Researcher: The target is a hemerythrin-like domain-containing protein from Actinomycetes, and the binder is an 80-residue minibinder.

Target: MASKAPGVMTRDMSMVHTGFLREFFLMPELVRTVFEGDRRRAEIVHDHVGLISMGLHHHHHAEDLEIWPRLLERAPEEIRPLVHGMEEHHELIGTLTTRLIQELATWRADPTLQSRTVVEGTLGELLPVVREHLNDELKYVLPLIEKHIQAEEWDAMAAANFGALPPDLLPVAVGLFMYEAEPAQVRELLDNIGEEVRVVISEMAPKAYGDYAERVYGTRTPPLWSSIATR

Starting binder: SELTLAELFRIYMILMAAASDIRYLIRFFEEKLKKGGGDDEFARRRIRRLEKMLEIVEEMIKEVEEQFAKKKKALDDDDD

Predicted structure:
Amino acid sequence: MASKAPGVMTRDMSMVHTGFLREFFLMPELVRTVFEGDRRRAEIVHDHVGLISMGLHHHHHAEDLEIWPRLLERAPEEIRPLVHGMEEHHELIGTLTTRLIQELATWRADPTLQSRTVVEGTLGELLPVVREHLNDELKYVLPLIEKHIQAEEWDAMAAANFGALPPDLLPVAVGLFMYEAEPAQVRELLDNIGEEVRVVISEMAPKAYGDYAERVYGTRTPPLWSSIATR
Amino acid sequence: SELTLAELFRIYMILMAAASDIRYLIRFFEEKLKKGGGDDEFARRRIRRLEKMLEIVEEMIKEVEEQFAKKKKALDDDDD
């Protein structure tokens, strides 16, 4: 049995971060285009923003529980300020996300211009922090992860995080992260699983996300992060 | 009644996580044996127990993979 190469962790994390960045940065347009009193659209957008926000929370929670403690134990003392900075980003994002979730519930219950504006304001505070944080993690933290975290530890954490998702959301999540991944990245994501499972997931996950995206965005092909990021 | 593909996928991910954890623990105790200075018989017993557990988990993974293949076959036949 061969262990995963360090470069796989880089590609896995990059795929996940790209998916979060795409979904988060499409949120302002989703919220802005919900007309006053349109409870149906407000509910769909509320559920979507909540789902993506909770997904990011789980991503950060796994890092706080499994990755940061191991880096602090195994890496040189000089990296402590970096890890503490990442923890501070998680705390700030968590605070803004909690506020956002409360505001989304209010907006869903009564989608007025005022309640929409409150949601838009909190998104405006949140998005720059998320972008900076996710970019900093890839640039500064991921090399430490590759050096100090064992491939088996990484694989166990990744599998456990997906296994914790409700069954009806798991294919959507996988499809969400696969959506703009290169074929090589998709192959790396699926490398550890048996061919029978791989064949099924390769069909099921893109379909699940496409159906989900159609409901949320009105299209199976929402804008790519690569397109959004250059605007 | 029958498990869906999505439910099978979740179970598969749980089993894969367990297998990876067991492989990590086997390697941990194997490294302790190479370094010496500890209770070698304790480490050897742990490795044997972990290897038996891994065998069971790998058999369960195989069973789930077979259920994937069976469920896919049924879906392809319905498309005819």
């Amino acid at each position: 049995m061969a262990s995963k190469a360090p470069g796989v962790m880089t590609r896995d994390m990059s795929m996940v971060h790209t998916g979060f960045l795409r979904e988060f940065f499409l949120m302002p347009e989703l919220v802005r285009t919900v007309f006053e009193g349109d409870r149906r659209r407000a509910e769909i957008v509320h559920d979507h923003v909540g789902l993506i926000s909770m997904g990011l929370h789980h991503h950060h929670h796994a890092e706080d529980l499994e990755i940061w403690p191991r880096l602090l134990e195994r890496a040189p003392e000089e990296i402590r300020p970096l890890v503490h900075g990442m923890e501070e980003h998680h705390e700030l994002i968590g605070t803004l996300t909690t506020r956002l979730i409360q505001e989304l519930a209010t907006w869903r219950a009564d989608p007025t211009l005022q309640s929409r504006t409150v949601v838009e304001g909190t998104l405006g505070e949140l998005l720059p922090v998320v972008r900076e944080h996710l970019n900093d993690e890839l640039k500064y933290v991921l090399p430490l992860i590759e050096k100090h975290i064992q491939a088996e530890e990484w694989d166990a954490m990744a599998a456990a995080n997906f296994g914790a998702l409700p069954p009806d959301l798991l294919p959507v999540a996988v499809g969400l992260f696969m959506y703009e991944a290169e074929p090589a990245q998709v192959r790396e994501l699926l490398d550890n699983i048996g061919e029978e499972v791989r064949v099924v997931i390769s069909e099921m996950a893109p379909k699940a996300y496409g159906d989900y995206a159609e409901r949320v965005y009105g299209t199976r092909t929402p804008p790519l992060w690569s397109s959004i990021a250059t605007r | 009644s029958e498990l869906t593909l999505a439910e099978l996928f979740r179970i598969y991910m749980i089993l894969m996580a367990a297998a990876s954890d067991i492989r990590y623990l086997i390697r941990f105790f194997e490294e302790k044996l190479k370094k010496g200075g500890g209770d070698d018989e304790f480490a050897r017993r742990r490795i044997r127990r972990l290897e038996k557990m891994l065998e069971i988990v790998e058999e369960m993974i195989k069973e789930v993979e077979e259920q994937f293949a069976k469920k896919k076959k049924a879906l392809d036949d319905d498309d005819d």

Where does it sit?

Modeller: On target helices and loops running from an acidic patch around Glu152, past Gly163, to a hydrophobic stretch around Val197 and Ile201. None of these binders has been made or tested, so structures and binding effects alike are predictions.

Researcher: The first step is Arg10→Lys + Ser20→Asp, both in helix 1. Arg10 hydrogen-bonds to the target's backbone at Gly163 and Leu165; Ser20 rests on its Asp155 and Ala156. Does predicted affinity improve?

Modeller: No, it drops, and no reliable pose emerges. Aspartate may be repelled by Asp155, or lysine may miss the backbone bonds. The starting design remains the current lead.

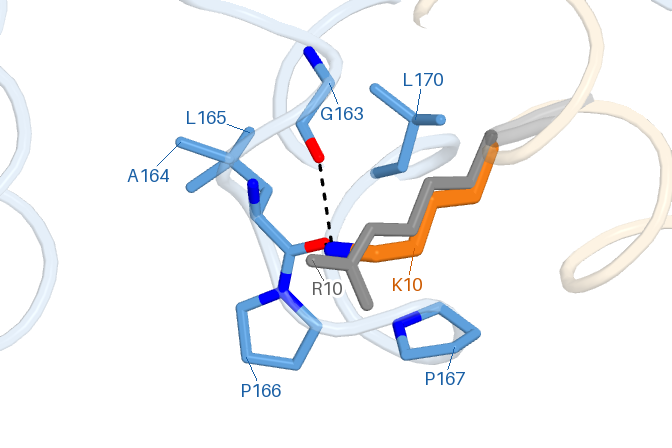
Arg10→Lys near target Gly163, Leu165 and Pro167, with the old side chain gray, the new one orange and target residues blue. The close-ups each come from a single predicted structure, whose polar contacts are dashed; the discussion ignores those that don't recur across predictions.

Researcher: Ala69, in helix 2, only grazes the target's Glu196. Would Ala69→Val be expected to beat the current lead?

Modeller: Most likely, yes, and it carries forward. Valine lies against Glu196, while the binder's Glu65 no longer sits close to that like charge. The extra bulk probably fills a gap.

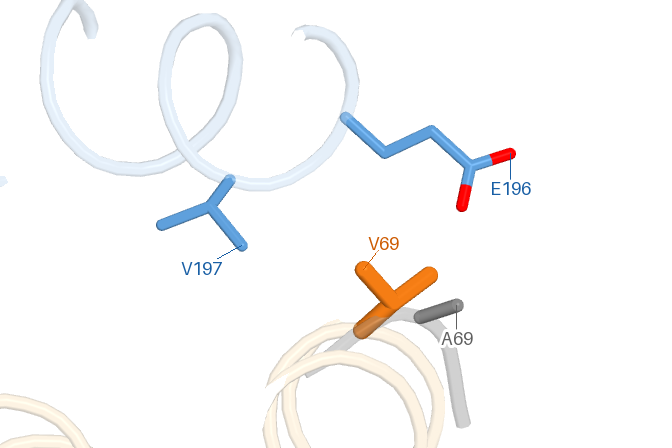
Ala69→Val beside target Glu196 and Val197.

Researcher: Ile14 leans on target Gly163, and Ser20 on Asp155 and Ala156. How does Ile14→Gln + Ser20→Gly affect the computed favourability of binding?

Modeller: It goes up, so both stay. Gln14 adds a hydrogen bond to Gly163's backbone, while Gly20 hardly reaches Ala156. That bond plausibly helps, though neither mutation is isolated.

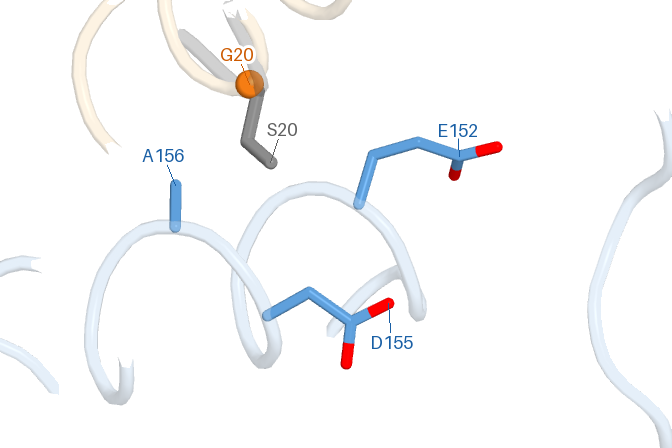
Ser20→Gly near target Glu152, Asp155 and Ala156.

Researcher: Arg10 still bonds to the target's backbone, and Lys72 touches its Val200 and salt-bridges Glu203. With Arg10→Ala + Lys72→Glu, should we expect improvement?

Modeller: No, expect a steep decline, with no dependable pose. Alanine's side chain cannot hydrogen-bond, and glutamate probably turns attraction to Glu203 into repulsion. Neither is kept.

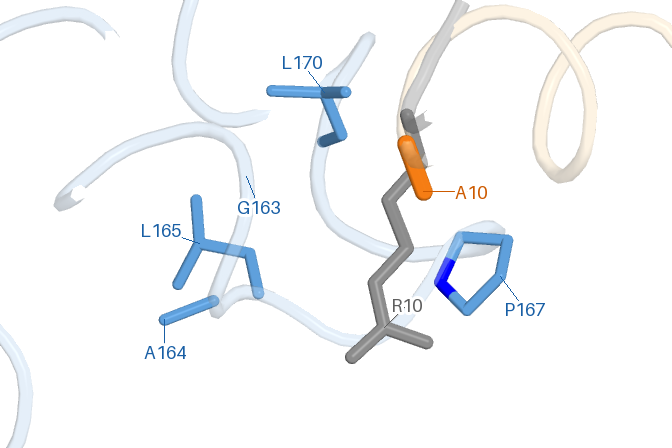
Arg10→Ala, overlaid on the earlier design's pose, near target Gly163, Leu165 and Pro167.

Researcher: Ala6 sits against target Pro167 and Pro171, and Arg10 bonds to Gly163 and Leu165. Does Ala6→Pro + Arg10→Gln raise predicted affinity?

Modeller: Yes, and this becomes the current lead. Pro6 meets the same prolines, and Gln10 keeps the Leu165 bond. Proline often suits a helix's first turn, and position 10 apparently needs no positive charge.

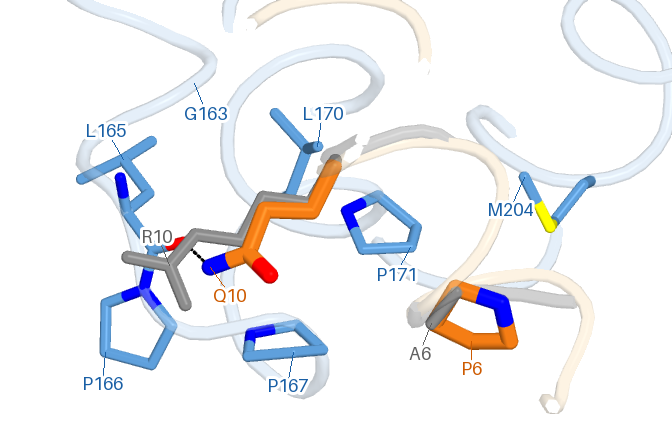
Ala6→Pro + Arg10→Gln near target Leu165, Pro167 and Pro171.

Researcher: Phe9 nestles among target Leu170, Pro171, Val174, Ile201 and Met204; Gly20 brushes Ala156. Would Phe9→Leu + Gly20→Ser come out ahead?

Modeller: Probably not; it is predicted to fall short and is set aside. Ser20 meets Ala156 and the binder's Tyr24 gains hydrogen bonds, but Leu9 retains only Leu170 and Ile201. Leucine likely underfills the pocket.

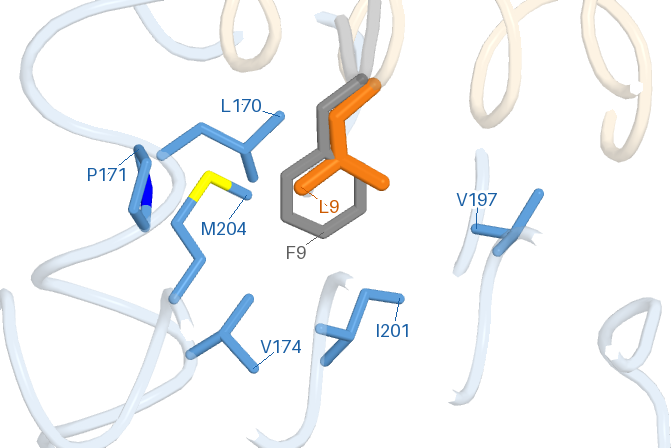
Phe9→Leu among target Leu170, Pro171, Val174, Ile201 and Met204.

Researcher: From those same contacts, how does Phe9→Ser + Gly20→Asn affect modelled binding?

Modeller: It becomes far less favourable, without a trustworthy pose, so the current lead stands. Small, polar serine presumably leaves the hydrophobic pocket empty, though asparagine may contribute.

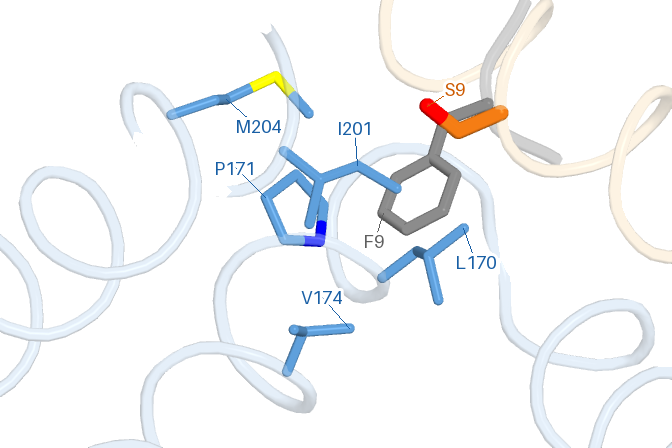
Phe9→Ser near target Leu170, Val174, Ile201 and Met204.

Researcher: Tyr12 lies on target Ile193 and Val197 and hydrogen-bonds to Gly194's backbone; Asp21 skims Ala156. Should we expect Tyr12→Phe + Asp21→Pro to help?

Modeller: No, expect a large decline; both are dropped. Lacking the hydroxyl, Phe12 loses the bond and touches only Ile193. Pro21 makes no lasting contact and may distort the helix.

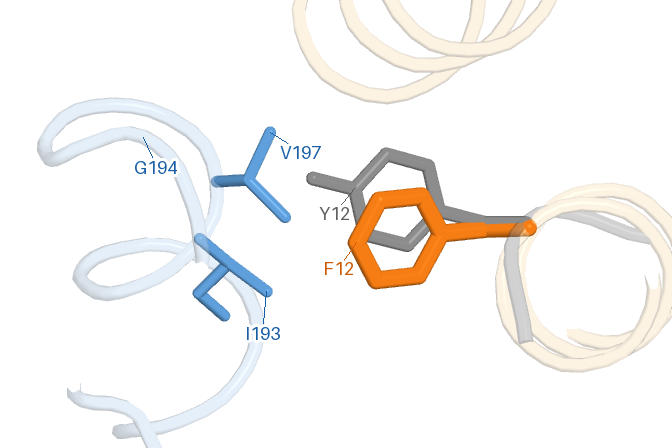
Tyr12→Phe beside target Ile193, Gly194 and Val197.

Researcher: Met13 contacts target Ala159 and Phe162, while Phe68 covers Val197 and Val200. Does Met13→Phe + Phe68→Ile improve predicted affinity?

Modeller: Yes, and both carry forward. Phe13 also reaches Leu170 and Ile201, and Ile68 keeps both valines. The binder's Phe9 shifts from Leu170, Pro171 and Val174 toward those valines. Together they seem to fill the hydrophobic surface better.

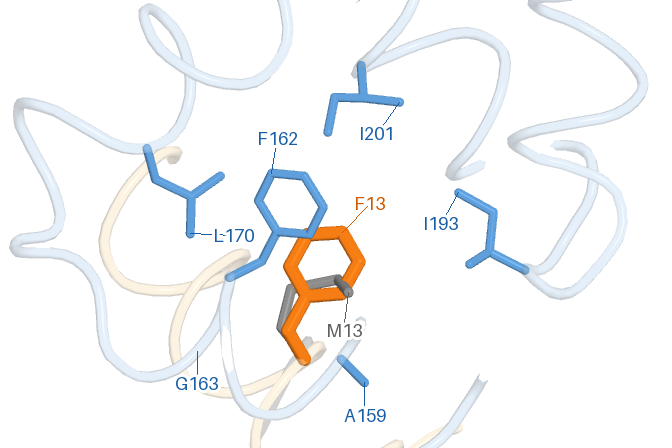
Met13→Phe among target Ala159, Phe162, Leu170 and Ile201.

Researcher: Met16 touches target Ile193, whereas Ala18, Glu30 and Glu31 have no regular partner. Would Met16→Leu + Ala18→Pro + Glu30→Gln + Glu31→Ala beat the current lead?

Modeller: Most likely, yes, by the predictions, so it takes over. Leu16 only skims Ala159, Asn192 and Ile193, and the others stay off the target, so contacts explain little. Shedding negative charge might suit this acidic site.

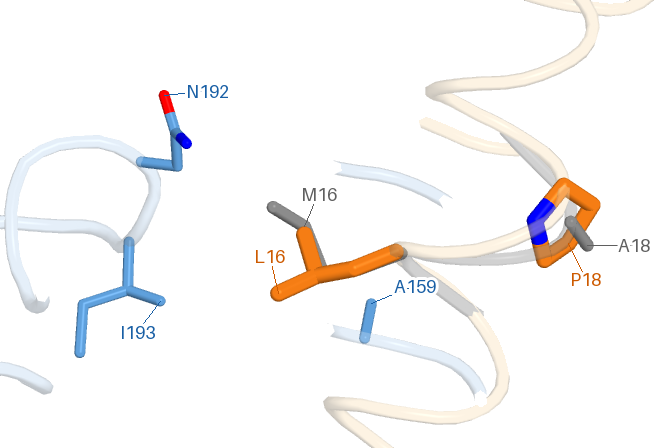
Met16→Leu + Ala18→Pro, with target Ala159, Asn192 and Ile193.

Researcher: Gly20 lightly touches target Glu152 and Ala156, and Arg27 salt-bridges Glu152. What does Gly20→Ser + Arg27→Lys do to computed binding?

Modeller: It becomes more favourable, and both are retained. Ser20 settles on Asp155 and Ala156; Lys27 keeps the salt bridge and hydrogen-bonds to Gln150. Either could help, which suggests leucine caused the earlier setback with Phe9→Leu + Gly20→Ser.

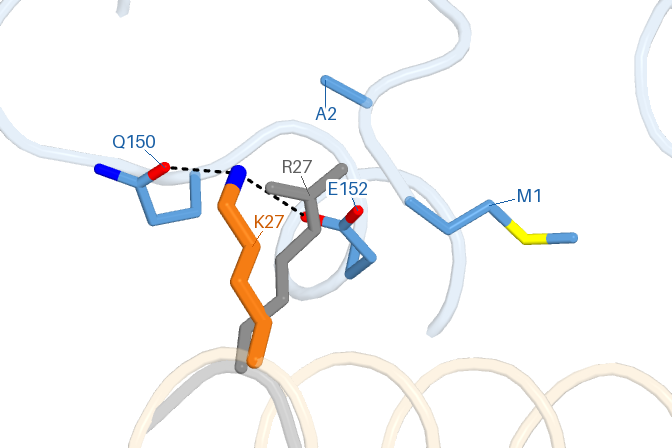
Arg27→Lys near target Gln150 and Glu152.

Researcher: Leu5 contacts target Val200 and Met204, Glu7 touches Pro167, Leu16 skims Ala159, Asn192 and Ile193, and Ser20 meets Asp155 and Ala156. Should we expect improvement from Leu5→Ala + Glu7→Arg + Leu16→Asn + Ser20→His?

Modeller: No, expect a decline, leaving the current lead unchanged. Arg7 keeps Pro167 and His20 hydrogen-bonds to Glu152, but Ala5 only grazes Met204, and Asn16 only Ala159. Lost hydrophobic contact may outweigh the new bond.

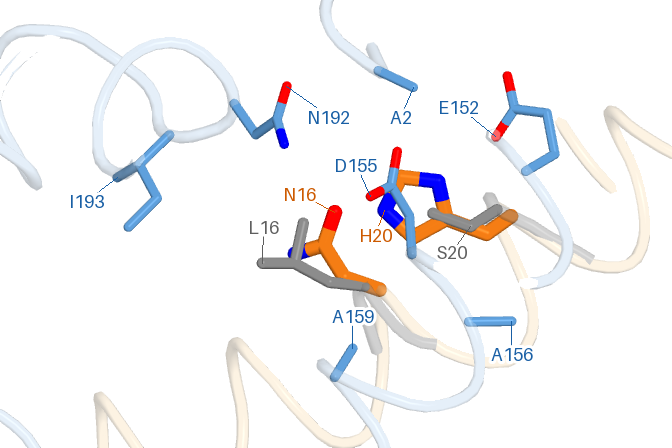
Leu16→Asn + Ser20→His near target Glu152, Asp155, Ala156 and Ala159.

Researcher: Gln14 bonds to target Gly163, and Asp21 brushes Ala156. Does Gln14→Lys + Asp21→Tyr improve predicted affinity?

Modeller: No, it holds about steady, so neither is adopted. Lys14 makes the same backbone bond, and Tyr21 merely skims the target's Arg70, Glu152 and Ala156. Either long polar side chain seems to serve at 14.

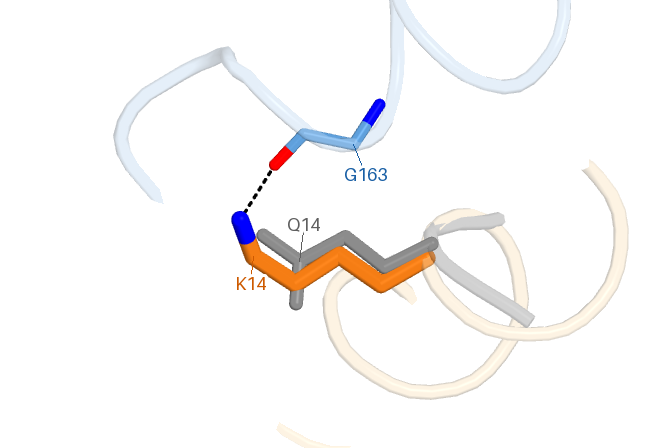
Gln14→Lys beside target Gly163.

Researcher: Phe13 now touches target Ala159, Phe162, Leu170, Ile193 and Ile201, with Ser20 still on Asp155 and Ala156. Would Phe13→Ile + Ser20→Pro do better?

Modeller: Probably not; it is predicted to fall far short and is discarded. Ile13 loses Leu170, Ile193 and Ile201, probably for lack of reach. Pro20 trades Asp155 for Glu152 and may strain the helix, although the current lead accommodates Pro18.

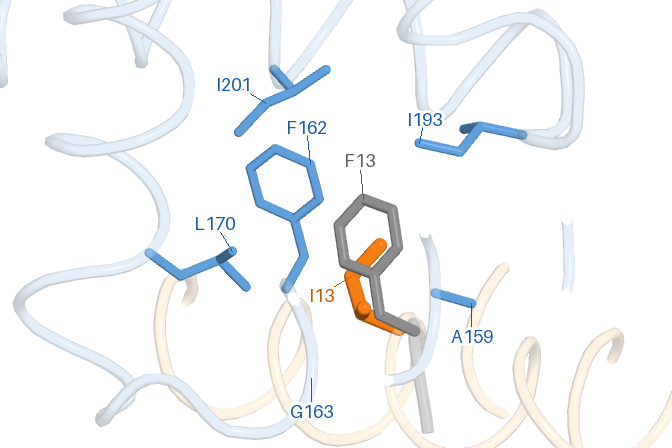
Phe13→Ile among target Ala159, Phe162, Leu170, Ile193 and Ile201.

Researcher: Tyr12 lies on target Ile193 and Val197 and bonds to Gly194; Gln14 bonds to Gly163. How does Tyr12→Gly + Gln14→Asn affect modelled binding?

Modeller: It becomes much less favourable, with no convincing pose. Glycine removes both ring and hydroxyl, and asparagine may be too short to reach Gly163. Neither is kept.

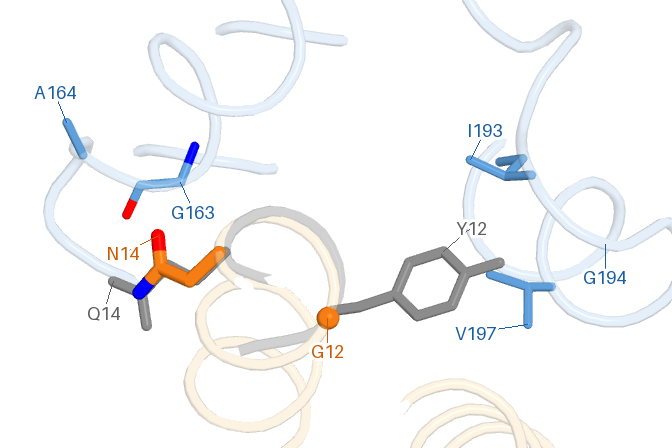
Tyr12→Gly + Gln14→Asn, overlaid on the earlier design's pose, near target Gly163, Ile193, Gly194 and Val197.

Researcher: Which design is best overall?

Modeller: The one reached with Gly20→Ser + Arg27→Lys. It is predicted to bind far better than the start, with a confidently modelled interface.

Final binder: SELTLPELFQIYFQLLAPASDIRYLIKFFQAKLKKGGGDDEFARRRIRRLEKMLEIVEEMIKEVEEQIVKKKKALDDDDD

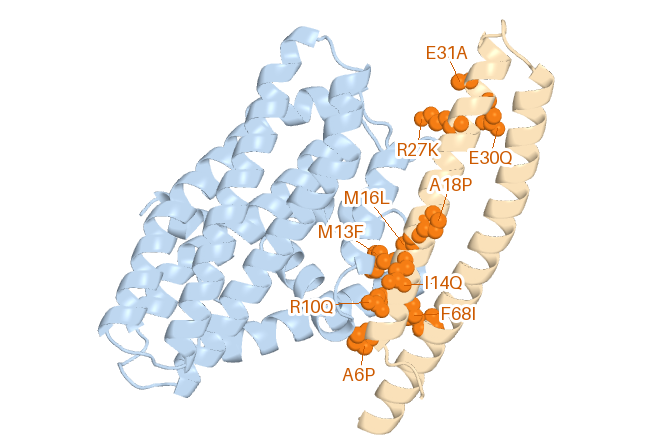
The final complex, with the target pale blue, the binder pale orange and side chains that differ from the start as orange spheres.

Researcher: What does this target want from a binder?

Modeller: The predictions favor phenylalanines at binder positions 9 and 13, filling the hydrophobic surface around target Ile201, flanked by Leu5, Pro6, Ile68 and Val69. They favor side chains that hydrogen-bond to exposed target backbone: Tyr12 to Gly194, Gln10 to Leu165, and glutamine or lysine at 14 to Gly163. Position 20 suits small serine or glycine, while lysines at 27 and 72 complement target Glu152 and Glu203.

They argue against shrinking positions 5, 9 or 13, removing Tyr12's hydroxyl or position 10's bonding side chain, placing acids at 20 or 72, and putting proline at 20 or 21. Only Ala69→Val appears alone, so the other preferences are inferred from combined mutations.